# Editing a minibinder against GADD45 gamma

The target is human growth arrest and DNA damage-inducible protein GADD45 gamma.

Target sequence: MTLEEVRGQDTVPESTARMQGAGKALHELLLSAQRQGCLTAGVYESAKVLNVDPDNVTFCVLAAGEEDEGDIALQIHFTLIQAFCCENDIDIVRVGDVQRLAAIVGAGEEAGAPGDLHCILISNPNEDAWKDPALEKLSLFCEESRSVNDWVPSITLPE

Starting binder sequence: PPRPFRLLERVSRELSEEFPDNPRIRRAIREAYERIFPRIEDSPSGFFMIMFDTFTEYVEEALN

Folding the sequences together gives this model.
């Protein structure tokens, strides 16, 4: 069917569906990592973890919104973390909605979380749950993004 | 080339492109090389915090 071939080649819905799927996977991974106690939050706290135990880090999220524009220190920190992740084969994405991210991880932070959510690391727990389907989807998303030279792709978290 | 210098070369290139007219960035790059060079036999992951602290130190001095 010619019509289906044209749809498969020229449509935007496949690209939108892939972005929505990545957003759901990231949401699920954040909740799972938080419940398992393998989520690190904060730029400085994340840098310490990357410095000491990078082989146990499976995923990185950099978050910055419009209020962070012009923050030169944050831009430098992001460049350092991005370079490290890329050189050490750690999948990394950026998120533009810091408030939505805070709502997701804040739902489980009754113990008093730090105020810095600009960088979040997800570590691999030494348990049987290391094959997380959400992590597999995100890993594929990041690999596909790299194939078109997008090394730190953006993800939109679902509402 | 050793892993710590490869990372520092990448960081130096990207920051120089992002902040081409910032003398504090150039100074921080030089300081990072000087701090890492005598420790080149240490673990590659140990150099990241040296870089992180070096750049943070120089930028925060300008802001404060």

All structures and changes in binding here are predictions, not measurements.

## Round 1: p.Leu15Ile/p.Tyr33Arg

Leu15, in the binder's first helix, rests against target Ile76 and Thr79, while Tyr33, in the second, makes no lasting contact. Predicted binding is stronger, and this variant becomes the working design.

Ile15 keeps only Thr79, and Arg33 stays off the target. Elsewhere, binder Phe47 meets target Phe84, and binder Phe48 gains a backbone hydrogen bond with target Asn51. The helices may settle differently, but neither edit can be credited alone.

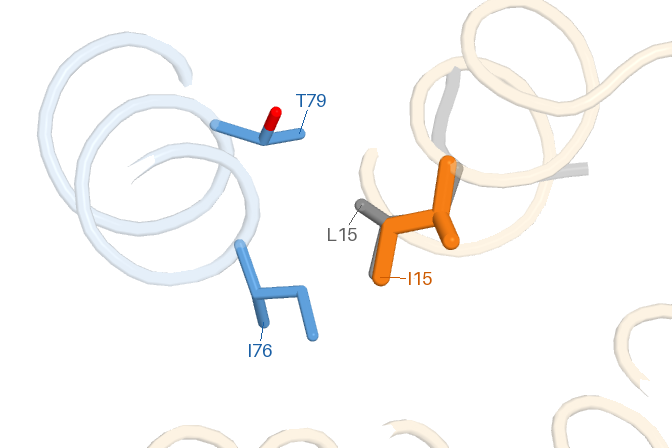
The p.Leu15Ile edit, with the old side chain gray, the new one orange, and target Ile76 and Thr79 blue. Only one of the repeated predictions is pictured each time, with dashes for its possible hydrogen bonds; the text follows the consensus of the predictions, so the two can differ.

## Round 2: p.Arg10Phe/p.Met49Phe

Arg10, in the first helix, touches target Ala83 and forms a salt bridge with Glu87. Met49, in the third, lies against target Ala47, Lys48 and Asn51. Computed binding probably goes down, so both edits are dropped.

Phe49 keeps those partners and adds target Tyr44, whereas Phe10 retains only Ala83. An uncharged ring cannot replace a salt bridge, which may be the cost, although the bulkier Phe49 could contribute.

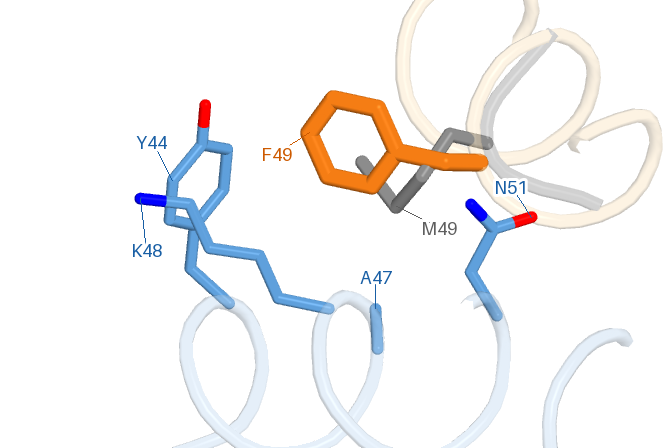
The p.Met49Phe edit beside target Tyr44, Ala47, Lys48 and Asn51.

## Round 3: p.Arg6Val/p.Glu18Ser

In the first helix, Arg6 pairs its charge with target Glu87, and Glu18 hydrogen-bonds to target Thr79. Predicted affinity holds about level, and the working design stays.

Val6 only grazes Glu87, and the short Ser18 loses Thr79. Binder Arg3, however, forms a new salt bridge with Glu87, so a neighbour may be compensating.

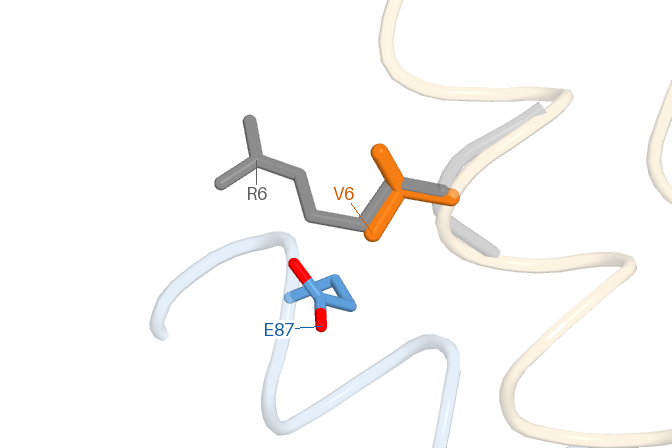
The p.Arg6Val edit near target Glu87.

## Round 4: p.Glu14Leu/p.Glu60Arg

Glu14, in the first helix, brushes target Thr79, Gln82 and Ala83; Glu60, in the third, leans on target Ala73. Computed binding is essentially unchanged, and neither edit is kept.

Leu14 settles against Thr79, while Arg60 scarcely reaches Ala73. Small gains and losses may cancel, or both positions may matter little.

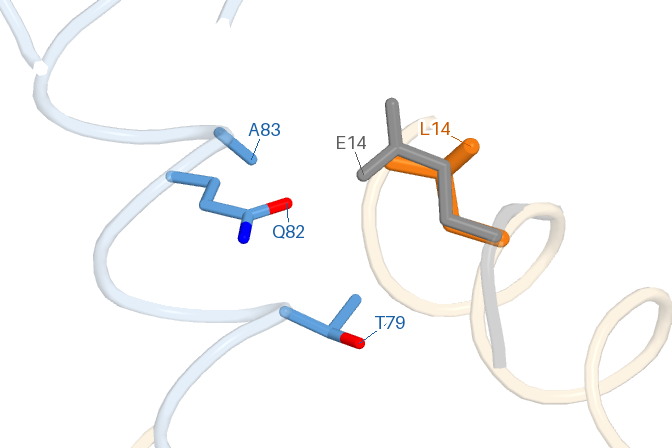
The p.Glu14Leu edit with target Thr79, Gln82 and Ala83.

## Round 5: p.Arg6His/p.Phe19Ser

This round replaces Arg6, the partner of target Glu87, and Phe19, a loop residue touching target Ile72. The pair is expected to reduce affinity, with some doubt, and is set aside.

His6 hydrogen-bonds to Glu87 in place of the salt bridge, and Ser19 has no lasting partner. Since losing Arg6 is tolerated in round 3, suspicion falls on removing the nonpolar ring beside Ile72, though that edit is not isolated.

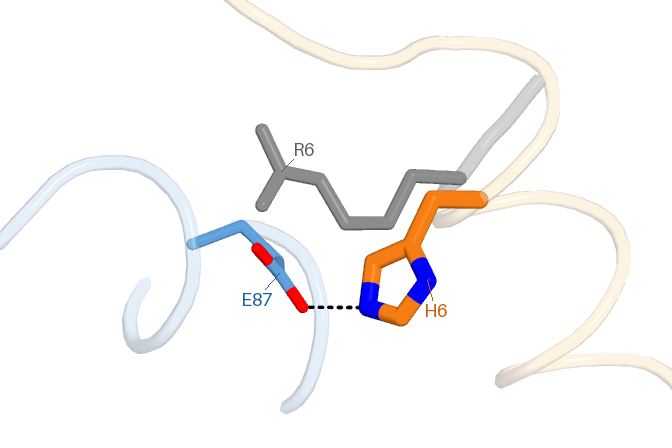
The p.Arg6His edit beside target Glu87.

## Round 6: p.Glu14Leu

Glu14, with its glancing contacts to target Thr79, Gln82 and Ala83, now changes alone. There is no clear predicted gain or loss, so glutamate stays.

Leu14 sits against Thr79 and Ala83, but binder Ile15 loses Thr79 and binder Phe19 loses target Ile72. The added nonpolar surface seems to redistribute packing without improving it.

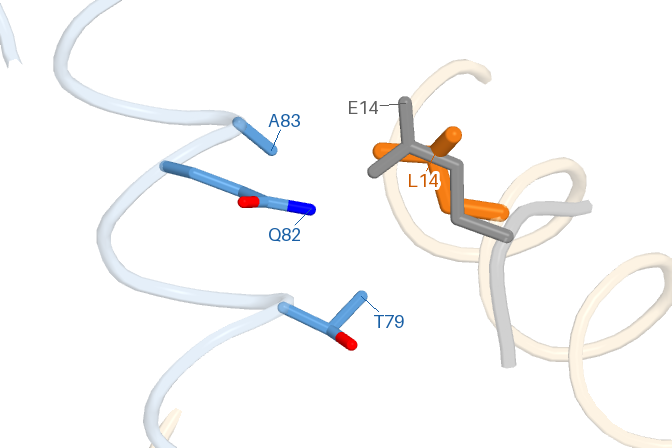
The lone p.Glu14Leu edit facing target Thr79, Gln82 and Ala83.

## Round 7: p.Gly46Gln

Gly46, in the loop before the third helix, only skims target Asn51. Predicted binding stays much the same, and the edit is not carried forward.

Gln46 hydrogen-bonds to Asn51, while binder Ile15 and Phe19 again lose their contacts. An exposed hydrogen bond competes with water, which may explain why it adds little.

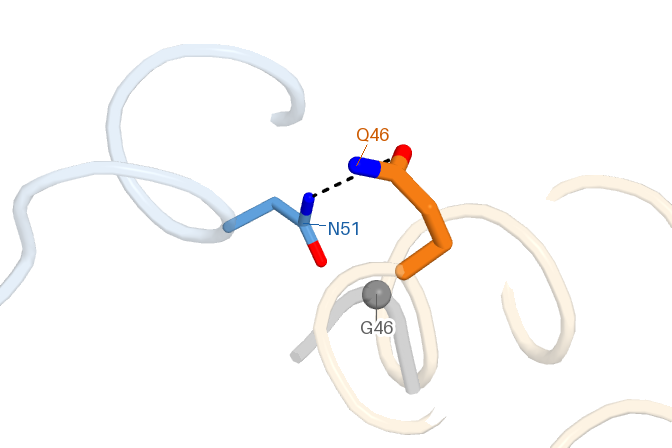
The p.Gly46Gln edit next to target Asn51.

## Round 8: p.Arg6Lys/p.Ile15His/p.Met49Tyr

Arg6 pairs with target Glu87, Ile15 touches target Thr79, and Met49 lies along target Ala47, Lys48 and Asn51. Predicted affinity falls sharply, and the working design is retained.

The variant cannot be placed reliably on the target, so its contacts offer no explanation. A polar histidine may suit position 15 poorly, or tyrosine may crowd position 49, but the three edits cannot be separated.

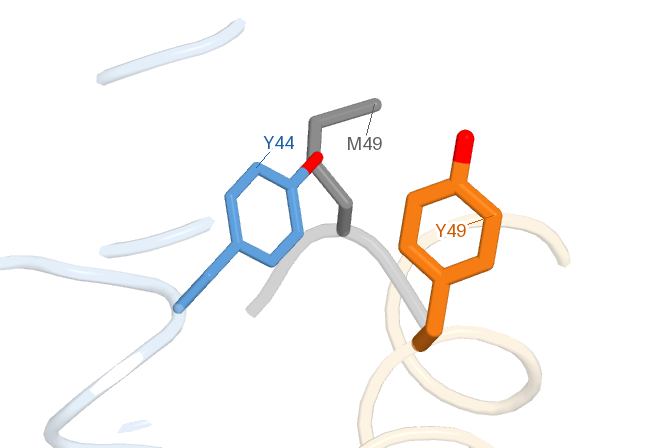
The p.Met49Tyr edit near target Tyr44, with the old binder laid onto the new pose.

## Round 9: p.Glu9Asp/p.Glu18Gln/p.Arg33Tyr

Glu9, in the first helix, and Arg33 have no regular target partners; Glu18 hydrogen-bonds to target Thr79. Computed binding hardly moves, and none of the edits is kept.

Asp9 and Tyr33 remain unengaged, and Gln18 preserves the hydrogen bond, which apparently needs no charge. That restoring Tyr33 is tolerated hints that Ile15 matters more in round 1.

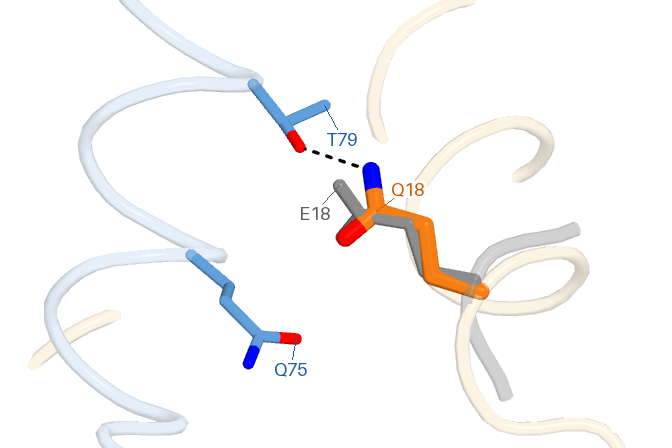
The p.Glu18Gln edit with target Gln75 and Thr79.

## Round 10: p.Glu14Ser/p.Met49Leu/p.Glu60Ile

Glu14 lightly touches the target around Thr79, Met49 covers target Ala47, Lys48 and Asn51, and Glu60 meets target Ala73. With predicted affinity about equal, the working design stands.

Ser14 stays marginal and Ile60 keeps Ala73. Leu49 loses Lys48 but retains Ala47 and the backbone hydrogen bond with Asn51, suggesting that another aliphatic side chain can serve here.

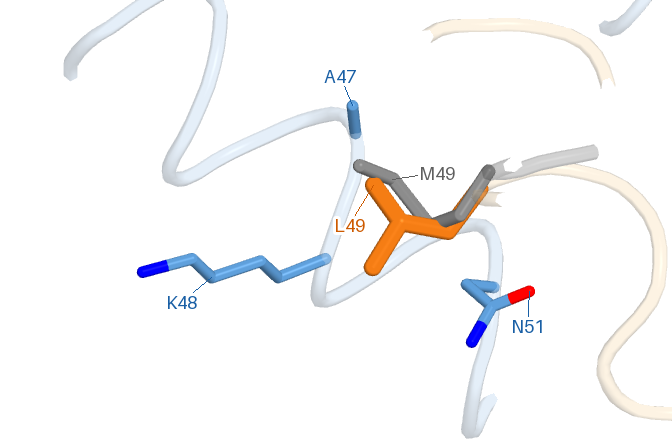
The p.Met49Leu edit beside target Ala47, Lys48 and Asn51.

## Round 11: p.Arg3Ala/p.Asp42Arg

Neither Arg3, in the binder's opening loop, nor Asp42, in its second helix, consistently touches the target. The result is a slight predicted gain, and both edits join the working design.

The new residues also lack target partners, and binder Phe47 loses target Phe84. The contacts do not explain this gain.

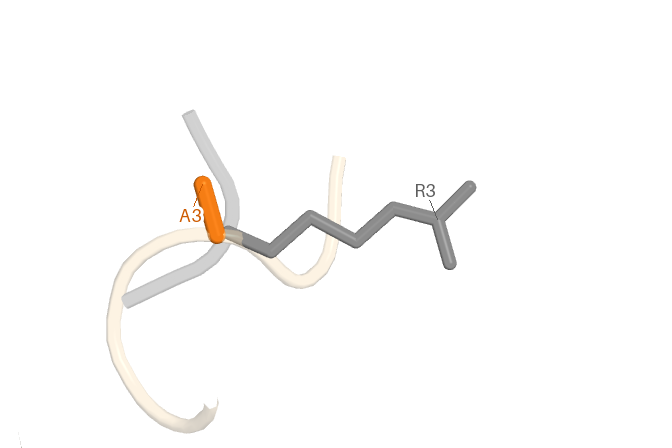
The p.Arg3Ala edit, with no target residue close enough to draw.

## Round 12: p.Leu7Phe

Leu7, in the first helix, nestles against target Ala83, Phe84 and Glu87. Predicted affinity rises slightly, and Phe7 is carried forward.

The ring keeps the same partners. Binder Ile15 now reaches target Leu80 as binder Met51 withdraws from it, and binder Phe47 regains Phe84. This edit earns the credit alone, perhaps because a larger aromatic side chain fills the patch a little better.

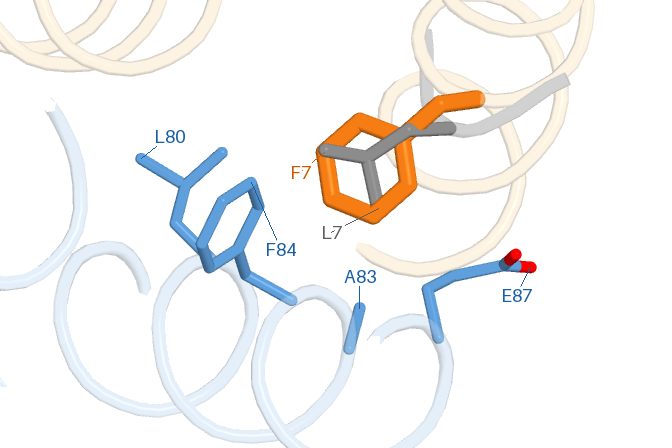
The p.Leu7Phe edit among target Leu80, Ala83, Phe84 and Glu87.

## Round 13: p.Glu18Gln/p.Arg35Glu/p.Met51Ile

Glu18 hydrogen-bonds to target Thr79, Arg35 in the second helix has no stable contact, and Met51 in the third grazes target Leu80. Computed binding goes up a little, so all three edits enter the working design.

Gln18 keeps the bond, Glu35 stays unengaged, and Ile51 still only grazes Leu80. These unchanged contacts leave the gain unexplained.

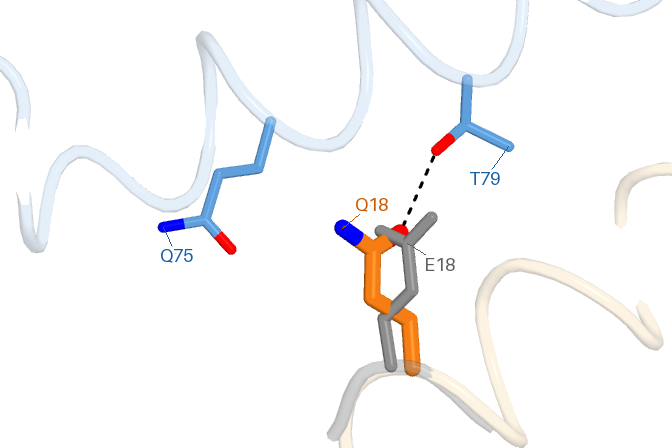
The p.Glu18Gln edit beside target Gln75 and Thr79.

## Round 14: p.Ile40Leu

Ile40, in the second helix, makes no sustained contact with the target. The edit is expected to leave affinity about where it is, and is not kept.

Leu40 likewise stays off the interface, although binder Phe52 loses target Tyr44. Exchanging similar side chains here probably disturbs little.

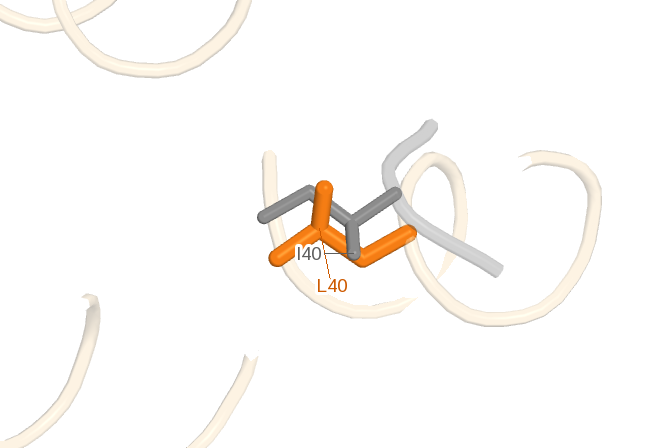
The p.Ile40Leu edit, with no target residue near enough to show.

## Round 15: p.Phe7Leu/p.Arg33Tyr/p.Glu57Arg

Phe7 touches target Ala83, Phe84 and Glu87, while Arg33 and the third helix's Glu57 lack lasting partners. Predicted binding is comparable, and the working design remains.

Leu7 keeps Ala83 and Phe84, and Tyr33 and Arg57 stay unengaged. Binder Arg6 and Arg10 press against Glu87 as position 7 leaves it, possibly offsetting the loss of phenylalanine's small advantage.

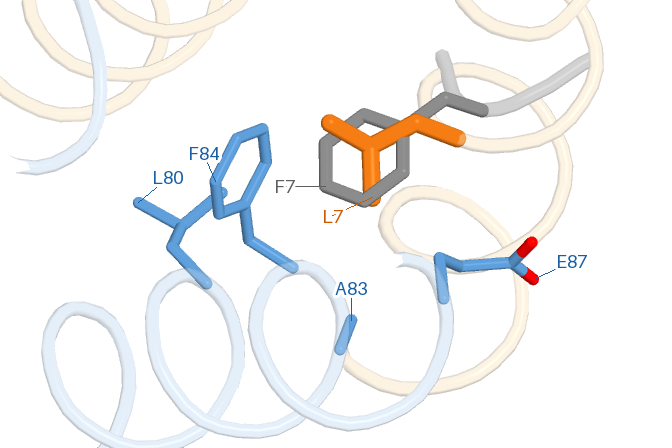
The p.Phe7Leu edit among target Leu80, Ala83, Phe84 and Glu87.

## The final design

The best design comes from round 13 and carries p.Arg3Ala/p.Leu7Phe/p.Leu15Ile/p.Glu18Gln/p.Tyr33Arg/p.Arg35Glu/p.Asp42Arg/p.Met51Ile. Its predicted binding is far stronger than the starting binder's, and its interface is modelled with confidence.

Final sequence: PPAPFRFLERVSREISEQFPDNPRIRRAIREAREEIFPRIERSPSGFFMIIFDTFTEYVEEALN

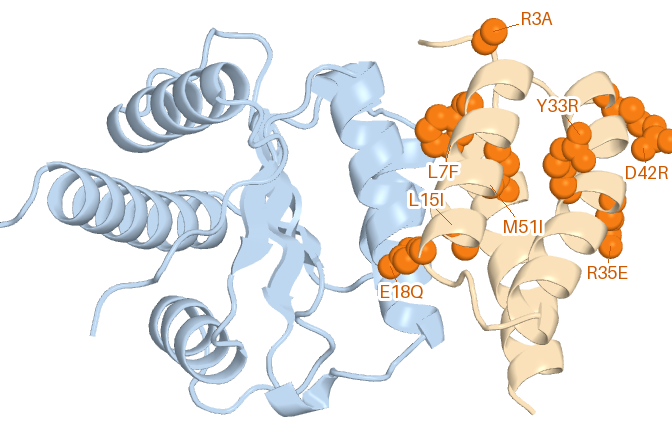
The whole final complex, with the target pale blue, the binder pale orange, and side chains that differ from the start as orange spheres.

## What this target wants from a binder

The predictions favor a broad nonpolar face against the target's helices. Binder Phe48 and Phe52 together cover target Val43, Tyr44, Ala47, Leu50, His77, Leu80, Ile81 and Phe84, supported by binder Val11, Phe47, Phe55 and Val59. These positions are never edited, so their importance is inferred from contacts.

Around that core, the predictions slightly favor phenylalanine at binder position 7. They also support isoleucine at 15, an aromatic ring at 19 beside target Ile72, and methionine or leucine at 49, although that evidence comes from combined edits. Polar contacts complete the interface: binder Arg6 and Arg10 pair with target Glu87, glutamine or glutamate at 18 hydrogen-bonds to target Thr79, and binder Asp53 and Thr56 bond to target Tyr44 and His77, respectively.

The combinations to avoid, on these predictions, put polar residues at 15 or 19, remove the charge at 10, or place a ring at 49, though none of these edits is tested alone. Extra contacts at 14 or 46 bring no predicted gain, so a new contact is best judged together with what its neighbours lose.